Researcher: The target is F-type ATPase subunit delta from the Microgenomates group, possibly just one domain of it.

Target sequence: MDILSTILTNTYTIQDLRRRVRLLKSHLENIYFGHHREELSPEDSSWISSLSDSFVSEFNKDNIHALFNSLEDQIKKLNPLVIYLAFEPGQEQIEQIGFWVKKNLTQPKVFEIKIDPALLGGAALVNGGVYKDYSLRSKIGEQGETILAEFKKYIR

Starting minibinder: MKKEARKDFIDLSLVVLIFRLHIENLAKKANEGSRSYKKKLKIYEKLFEILIIKEFKKVLKELSQ

Here is the predicted structure of the unmutated complex.
Amino acid sequence: MDILSTILTNTYTIQDLRRRVRLLKSHLENIYFGHHREELSPEDSSWISSLSDSFVSEFNKDNIHALFNSLEDQIKKLNPLVIYLAFEPGQEQIEQIGFWVKKNLTQPKVFEIKIDPALLGGAALVNGGVYKDYSLRSKIGEQGETILAEFKKYIR
Amino acid sequence: MKKEARKDFIDLSLVVLIFRLHIENLAKKANEGSRSYKKKLKIYEKLFEILIIKEFKKVLKELSQ
């Protein structure tokens, strides 16, 4: 049983992954030890409720801290795909990117969004420490005279 | 090398998706009646064709060699 993989099923960004791990830990600590926690949003409550009985049964009073320490260490070792965007994506758009990532990449399984309007469009990607700039900023810099000539024809 | 071209093809596929999402946002704002977003949308659609589709074709040529 791979606890991280189960959490990753509907979790796309590294920020959401960290948030959901924290929520699950707090939820289980409330159950096992009576620790109080803050009220959950409807979305977070729905996610907790969606977890199968077989998944939840992996945890108990005796193993919870060891399992979460291991899980937190695994998350620290992840190298998310960093995606620089020129616009703020909505949640549905984040999900579309997430479906693409899960379908097309063996690793990494999570990504991090950074907003940089200076890109103008397209994206810049960091994967495994390798930076690739597919932005309009980069293309205009490389082919500025050609792009300007085409642009002037279009706009006059 | 073919391995680098395939990696570039995969990256460009993601960039095409991202560009289409950006155009979708601009189209929504243009449909709300903003003339500045209508102009911006036309510019971005043309830039998508010129810059991104052209890069895709270059990578496809390298893969087919």

All structures and binding effects here are computed predictions, not measurements.

What does K46F do to the binder?

Modeller: K46, in the binder's second helix, rests against the target's Y154. With this replacement, predicted affinity increases, and the mutant becomes the running best. The phenylalanine keeps Y154 and also reaches the target's E150 and F151. Nearby, binder I50 gains contact with target I147, and binder K54 forms a salt bridge with E150. An aromatic ring probably suits this partly aromatic surface better than a flexible, charged chain.

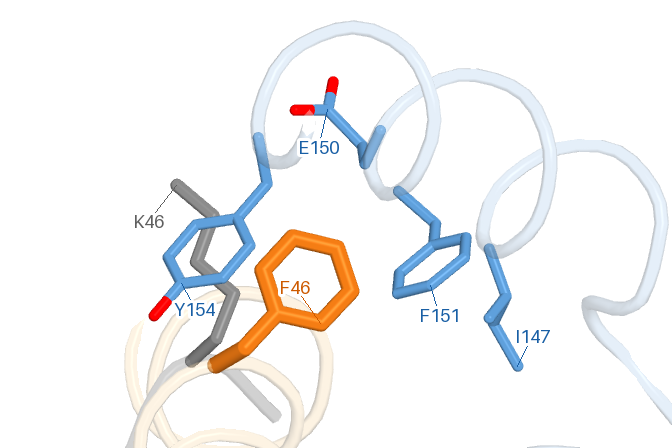
K46F beside target I147, E150, F151 and Y154, with the old side chain gray, the new one orange and target residues blue. Throughout, dashed lines are the polar contacts of just the one model drawn; the text follows the consensus of the predictions, so the two can differ.

Researcher: What about L21R, in the binder's first helix?

Modeller: L21 nestles among the target's F87, Q93 and I97, and has a backbone hydrogen bond to Q93. Predicted affinity decreases sharply, so leucine stays. Arginine makes a salt bridge with target E92 and still touches Q93, but gives up F87, I97 and the hydrogen bond. The new charge pair apparently cannot make up for the lost hydrophobic contact.

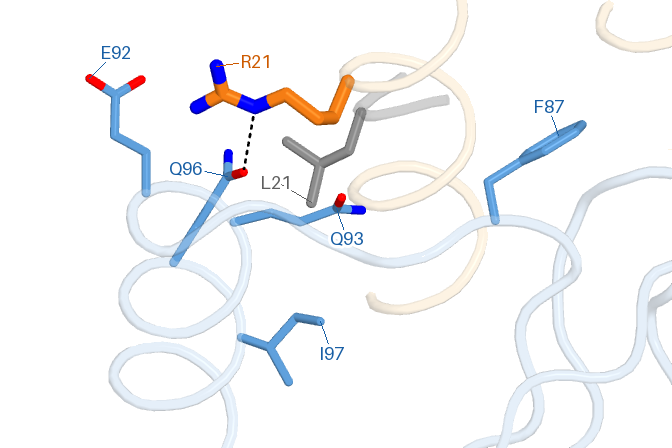
L21R with target F87, E92, Q93, Q96 and I97.

Researcher: How does K54R compare with the running best?

Modeller: K54, in the second helix, has that salt bridge with target E150. Predicted affinity is about the same, and the replacement is not kept. Arginine makes the same bridge, so either positive side chain seems to serve.

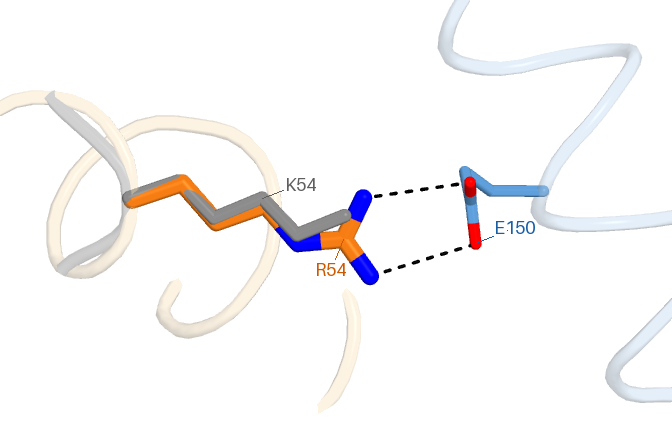
K54R with target E150.

Researcher: And I50V, one helical turn earlier?

Modeller: I50 lies against the target's I147 and E150. There is no appreciable change in predicted affinity, and isoleucine remains. Valine, one carbon smaller, keeps E150 but no longer reaches I147, which suggests that this particular contact is dispensable.

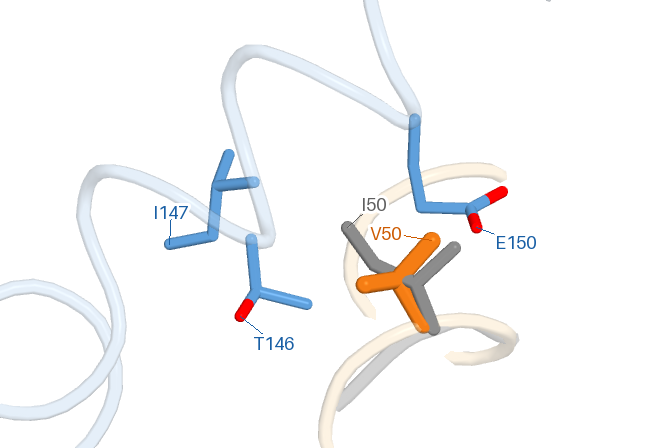
I50V with target T146, I147 and E150.

Researcher: What happens with K58R?

Modeller: K58 lies farther along the second helix and has no lasting contact with the target. Predicted affinity holds steady, so the running best stands. Arginine finds no partner either. The bridge from binder K54 to target E150 disappears in this mutant, at no evident cost.

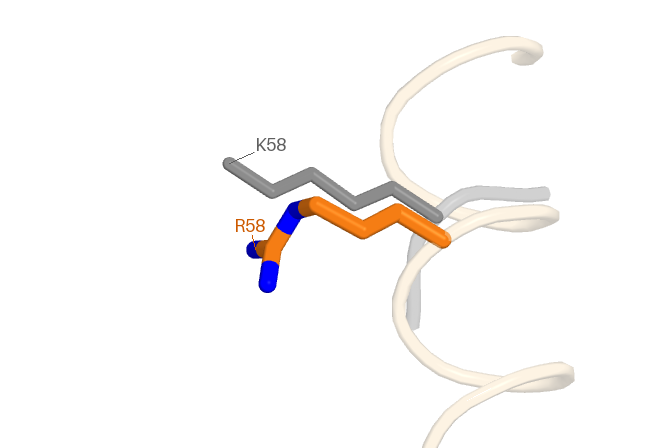
K58R, with no target residue near enough to be drawn.

Researcher: Back in the first helix, what does I10T do?

Modeller: I10 leans on the target's W100. The mutant roughly matches the running best in predicted affinity and is set aside. Threonine still touches the tryptophan, while binder S13 switches from resting against W100 to hydrogen bonding with it. Threonine branches at the same carbon as isoleucine, which may preserve enough of the shape.

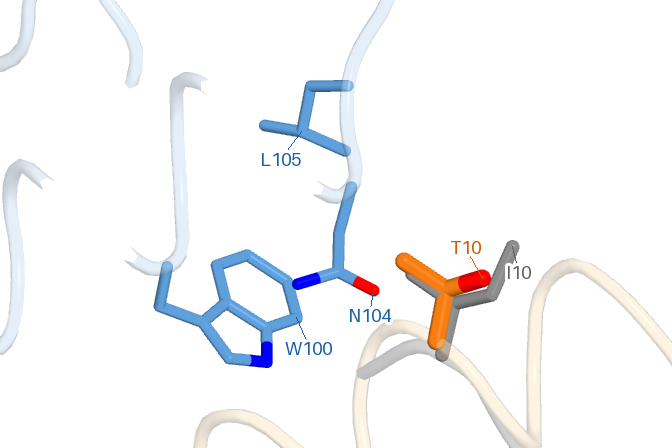
I10T with target W100, N104 and L105.

Researcher: What about E24Q?

Modeller: E24, in the first helix, only grazes the target's Q93 in the running best. Predicted affinity is essentially unchanged, and glutamate stays. Glutamine does form a hydrogen bond to Q93, but such a bond probably gains little when water can satisfy both partners instead.

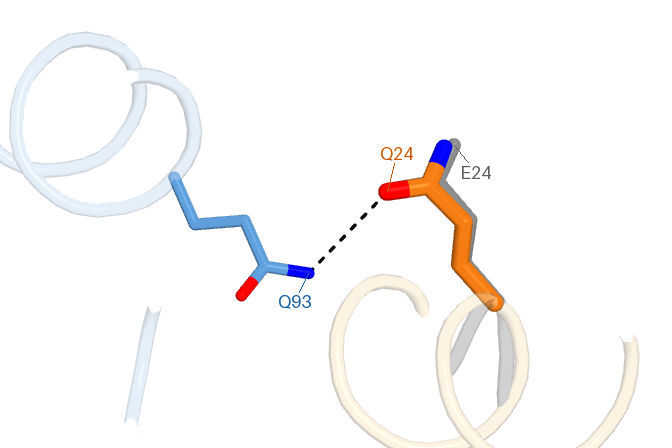
E24Q with target Q93.

Researcher: How does D8Y fare?

Modeller: D8, near the start of the first helix, forms a salt bridge with the target's K132. Here predicted affinity increases, and Y8 joins F46 in the running best. Tyrosine gives up the bridge and lies against target Y134. Elsewhere, binder S13 and E24 gain hydrogen bonds to target W100 and Q93, respectively, while binder L12 loses Y134. Contact between the aromatic side chains is plausibly worth more than the bridge, which also vanishes without penalty in the K54R, I10T and E24Q mutants.

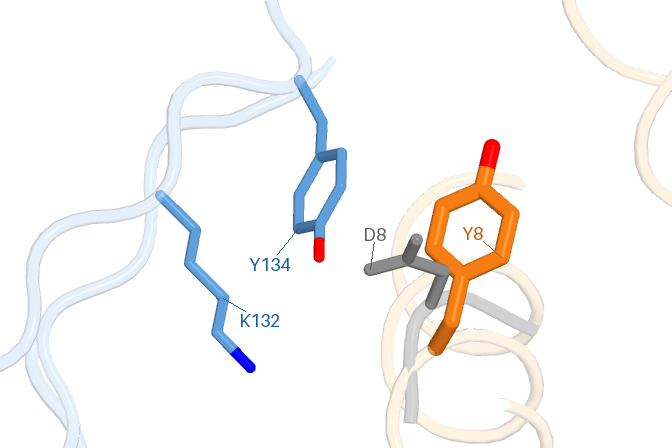
D8Y with target K132 and Y134.

Researcher: What does L21F do?

Modeller: L21 still occupies its place among the target's F87, Q93 and I97. This replacement decreases predicted affinity and is dropped. The binder adopts a different pose, with the phenylalanine against target W100, N104 and L105. The rigid ring may fit the original site poorly, so being hydrophobic does not appear to be enough here.

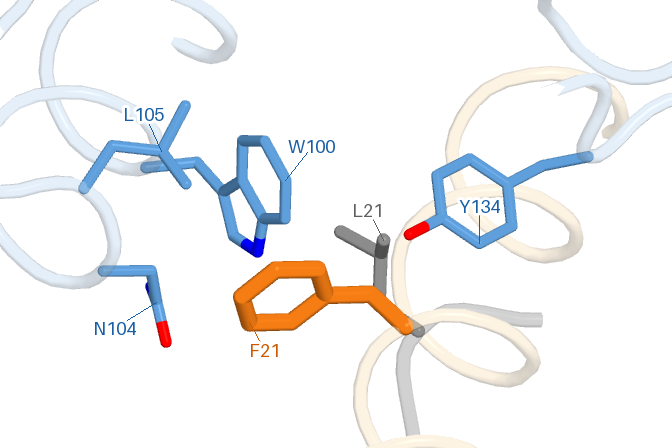
L21F with target W100, N104, L105 and Y134, the old binder laid onto the new pose.

Researcher: And I10T again, now with Y8 present?

Modeller: I10 continues to touch the target's W100. Once more predicted affinity hardly moves, and isoleucine is retained. Threonine keeps the contact, so in both backgrounds this position seems to tolerate a smaller, more polar residue.

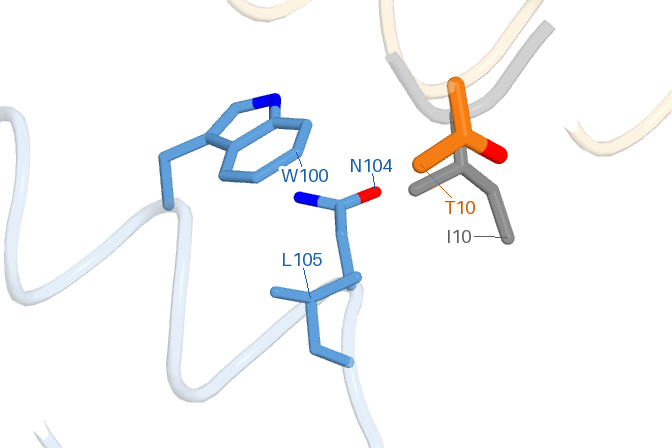
I10T in the Y8 background, with target W100, N104 and L105.

Researcher: What about I52A?

Modeller: I52, in the second helix, makes no consistent contact with the target. With alanine, predicted affinity decreases, so the running best is unchanged. Alanine makes no steady contact either, and the hydrogen bond from binder E24 to target Q93 is lost. The contacts do not really explain the result, since that bond seems unimportant elsewhere. Side-chain bulk here may help support the binder's shape or its seating on the target.

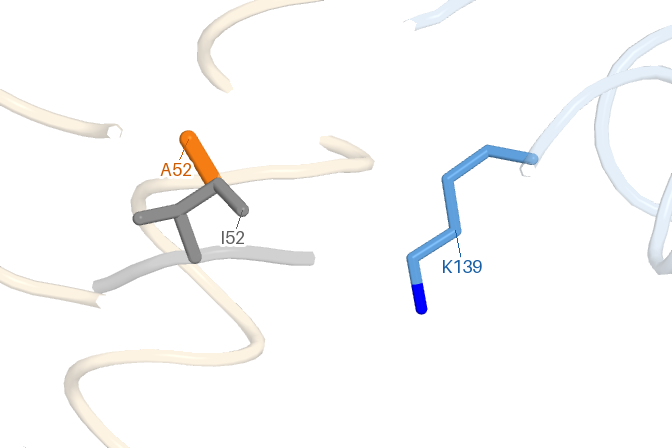
I52A with target K139.

Researcher: How does K54R behave in the present background?

Modeller: In this running best, K54 has no stable partner on the target. Predicted affinity stays about level, and lysine remains. Arginine restores the salt bridge with target E150, and binder L47 and L51 gain contacts with target I147 and Q143, respectively. Again, that bridge appears to contribute little.

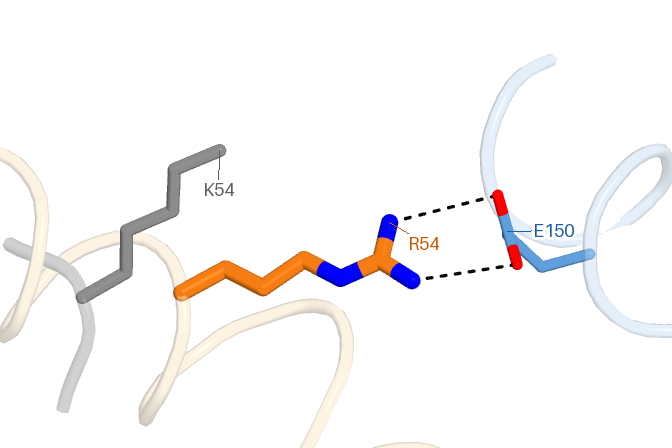
K54R in the Y8 background, with target E150.

Researcher: What happens with L21Q?

Modeller: The leucine contacts the target's F87, Q93 and I97. There is a large decrease in predicted affinity, and the mutant is discarded. Glutamine hydrogen bonds to target Q96 and to the backbone of Q93, yet loses F87 and I97. As with arginine, polar interactions seem a poor exchange for covering those hydrophobic side chains.

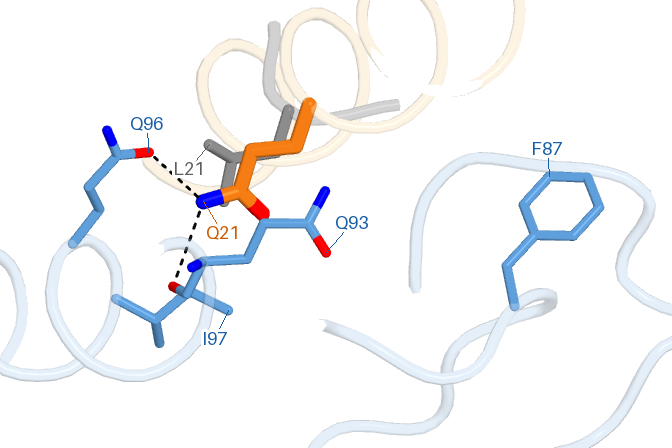
L21Q with target F87, Q93, Q96 and I97.

Researcher: And S13D?

Modeller: S13, in the first helix, hydrogen bonds to the target's W100. The replacement makes little difference to predicted affinity, so serine stays. Aspartate also bonds to W100, presumably because either side chain can offer an oxygen to the tryptophan's ring NH.

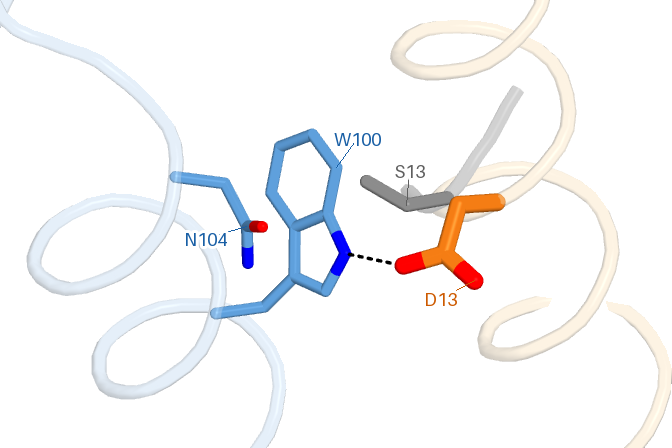
S13D with target W100 and N104.

Researcher: What does L47E do in the second helix?

Modeller: L47 sits against the target's L136. Predicted affinity decreases steeply, and leucine is kept. Glutamate still touches L136, but it brings a negative charge into hydrophobic surroundings without gaining a salt bridge. Stripping water from that charge is probably costly, even though the contact survives.

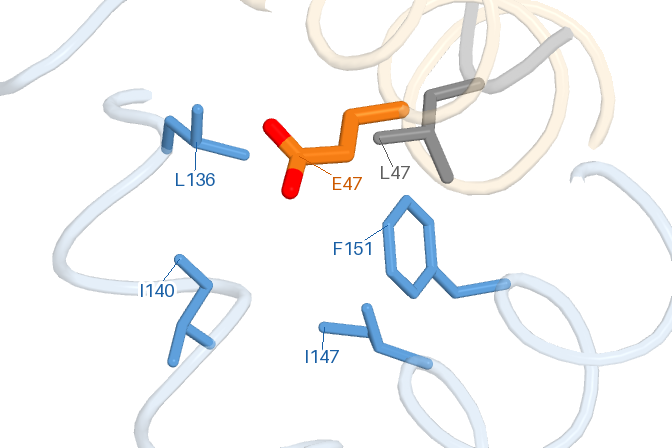
L47E with target L136, I140, I147 and F151.

Researcher: What about the opposite charge, L47K?

Modeller: This replaces the same leucine beside target L136. It too decreases predicted affinity greatly and is not carried forward. The prediction settles on no reliable binding arrangement, so I cannot assign contacts to the lysine. With both charges faring badly, the likely requirement is a nonpolar side chain.

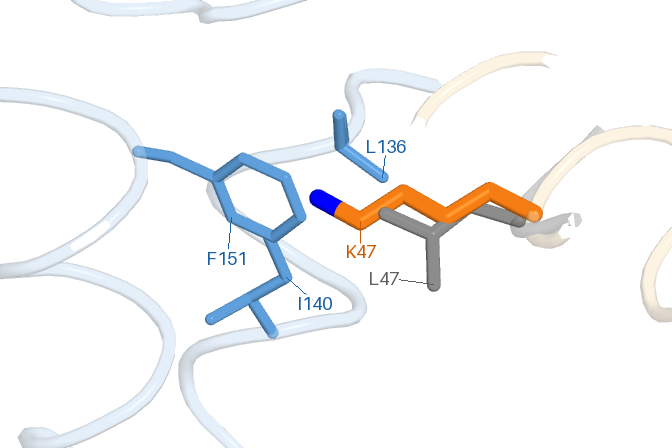
L47K laid onto the earlier design's pose, with target L136, I140 and F151.

Researcher: How does L21M compare?

Modeller: The starting point is again leucine against the target's F87, Q93 and I97. Predicted affinity is comparable, and the running best keeps L21. Methionine preserves contact with those residues and also reaches target Q96. Taken with arginine, glutamine and phenylalanine, this suggests that the site prefers a medium-sized hydrophobic chain with some flexibility.

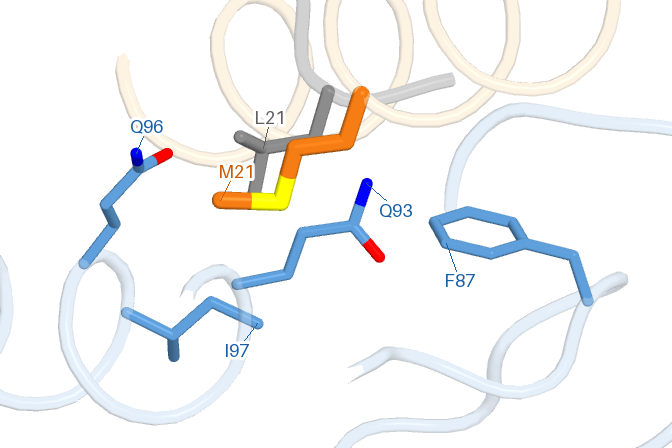
L21M with target F87, Q93, Q96 and I97.

Researcher: What about I52Y?

Modeller: I52, in the second helix, still lacks a steady partner on the target. Predicted affinity increases, making this mutant the running best. Tyrosine contacts the target's G122, L136 and K139, and hydrogen bonds to the backbone of Y134, S135 and L136. Its ring probably fills space that isoleucine leaves empty, with the hydroxyl anchoring it to the main chain. That fits the decrease with alanine, as bulk seems useful here, though the ring's share cannot be separated from the hydroxyl's.

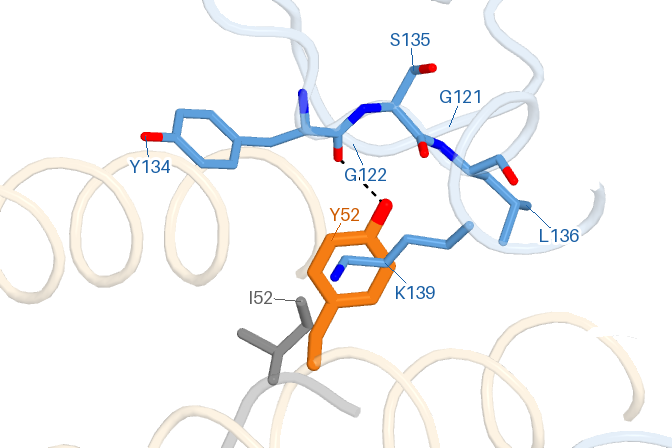
I52Y with target G121, G122, Y134, S135, L136 and K139.

Researcher: Which design is best overall?

Modeller: The one combining K46F, D8Y and I52Y. Its predicted affinity is far higher than the starting design's, and its interface is modelled with confidence.

Final sequence: MKKEARKYFIDLSLVVLIFRLHIENLAKKANEGSRSYKKKLKIYEFLFEILYIKEFKKVLKELSQ

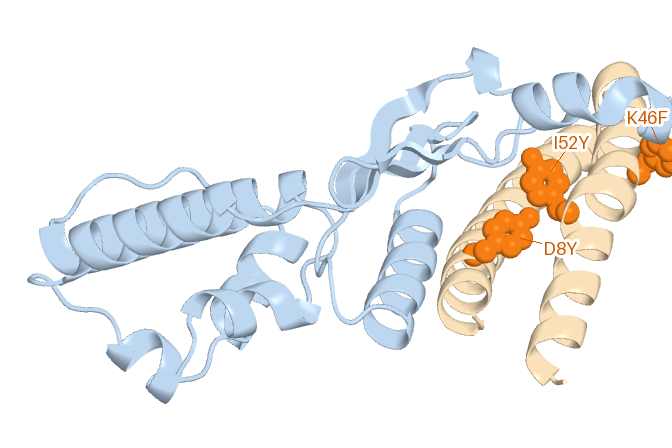
The whole final complex, with the target pale blue, the binder pale orange and side chains that differ from the start as orange spheres.

Researcher: What does this target want from a binder?

Modeller: The predictions favor hydrophobic contact from both helices, extended by well-placed aromatic rings. Binder position 21 needs leucine or methionine against target F87 and I97, and position 47 does best with leucine against target L136. Phenylalanine is favored at binder position 46, beside target F151, and tyrosine at 8, beside target Y134. Tyrosine is also favored at 52, where it reaches the backbone of the target's 134 to 136 stretch.

In the modelled complex, binder L14, L17 and I18 also cover the hydrophobic surface that includes target L85, I97, W100 and L125, while binder D11 pairs with target K132 and Y44 bonds to the backbone of target L120. No mutant tests those positions, so their importance is inferred from contacts alone.

Binder positions 10, 13, 24, 50, 54 and 58 tolerate the modest replacements tried, and an added polar bond at 24 or 54 brings no clear predicted gain. The predictions argue against arginine, glutamine or phenylalanine at 21, either charge at 47, and shrinking 52 to alanine. Above all, they favor keeping the hydrophobic side chains at 21 and 47 over trading them for polar or charged ones.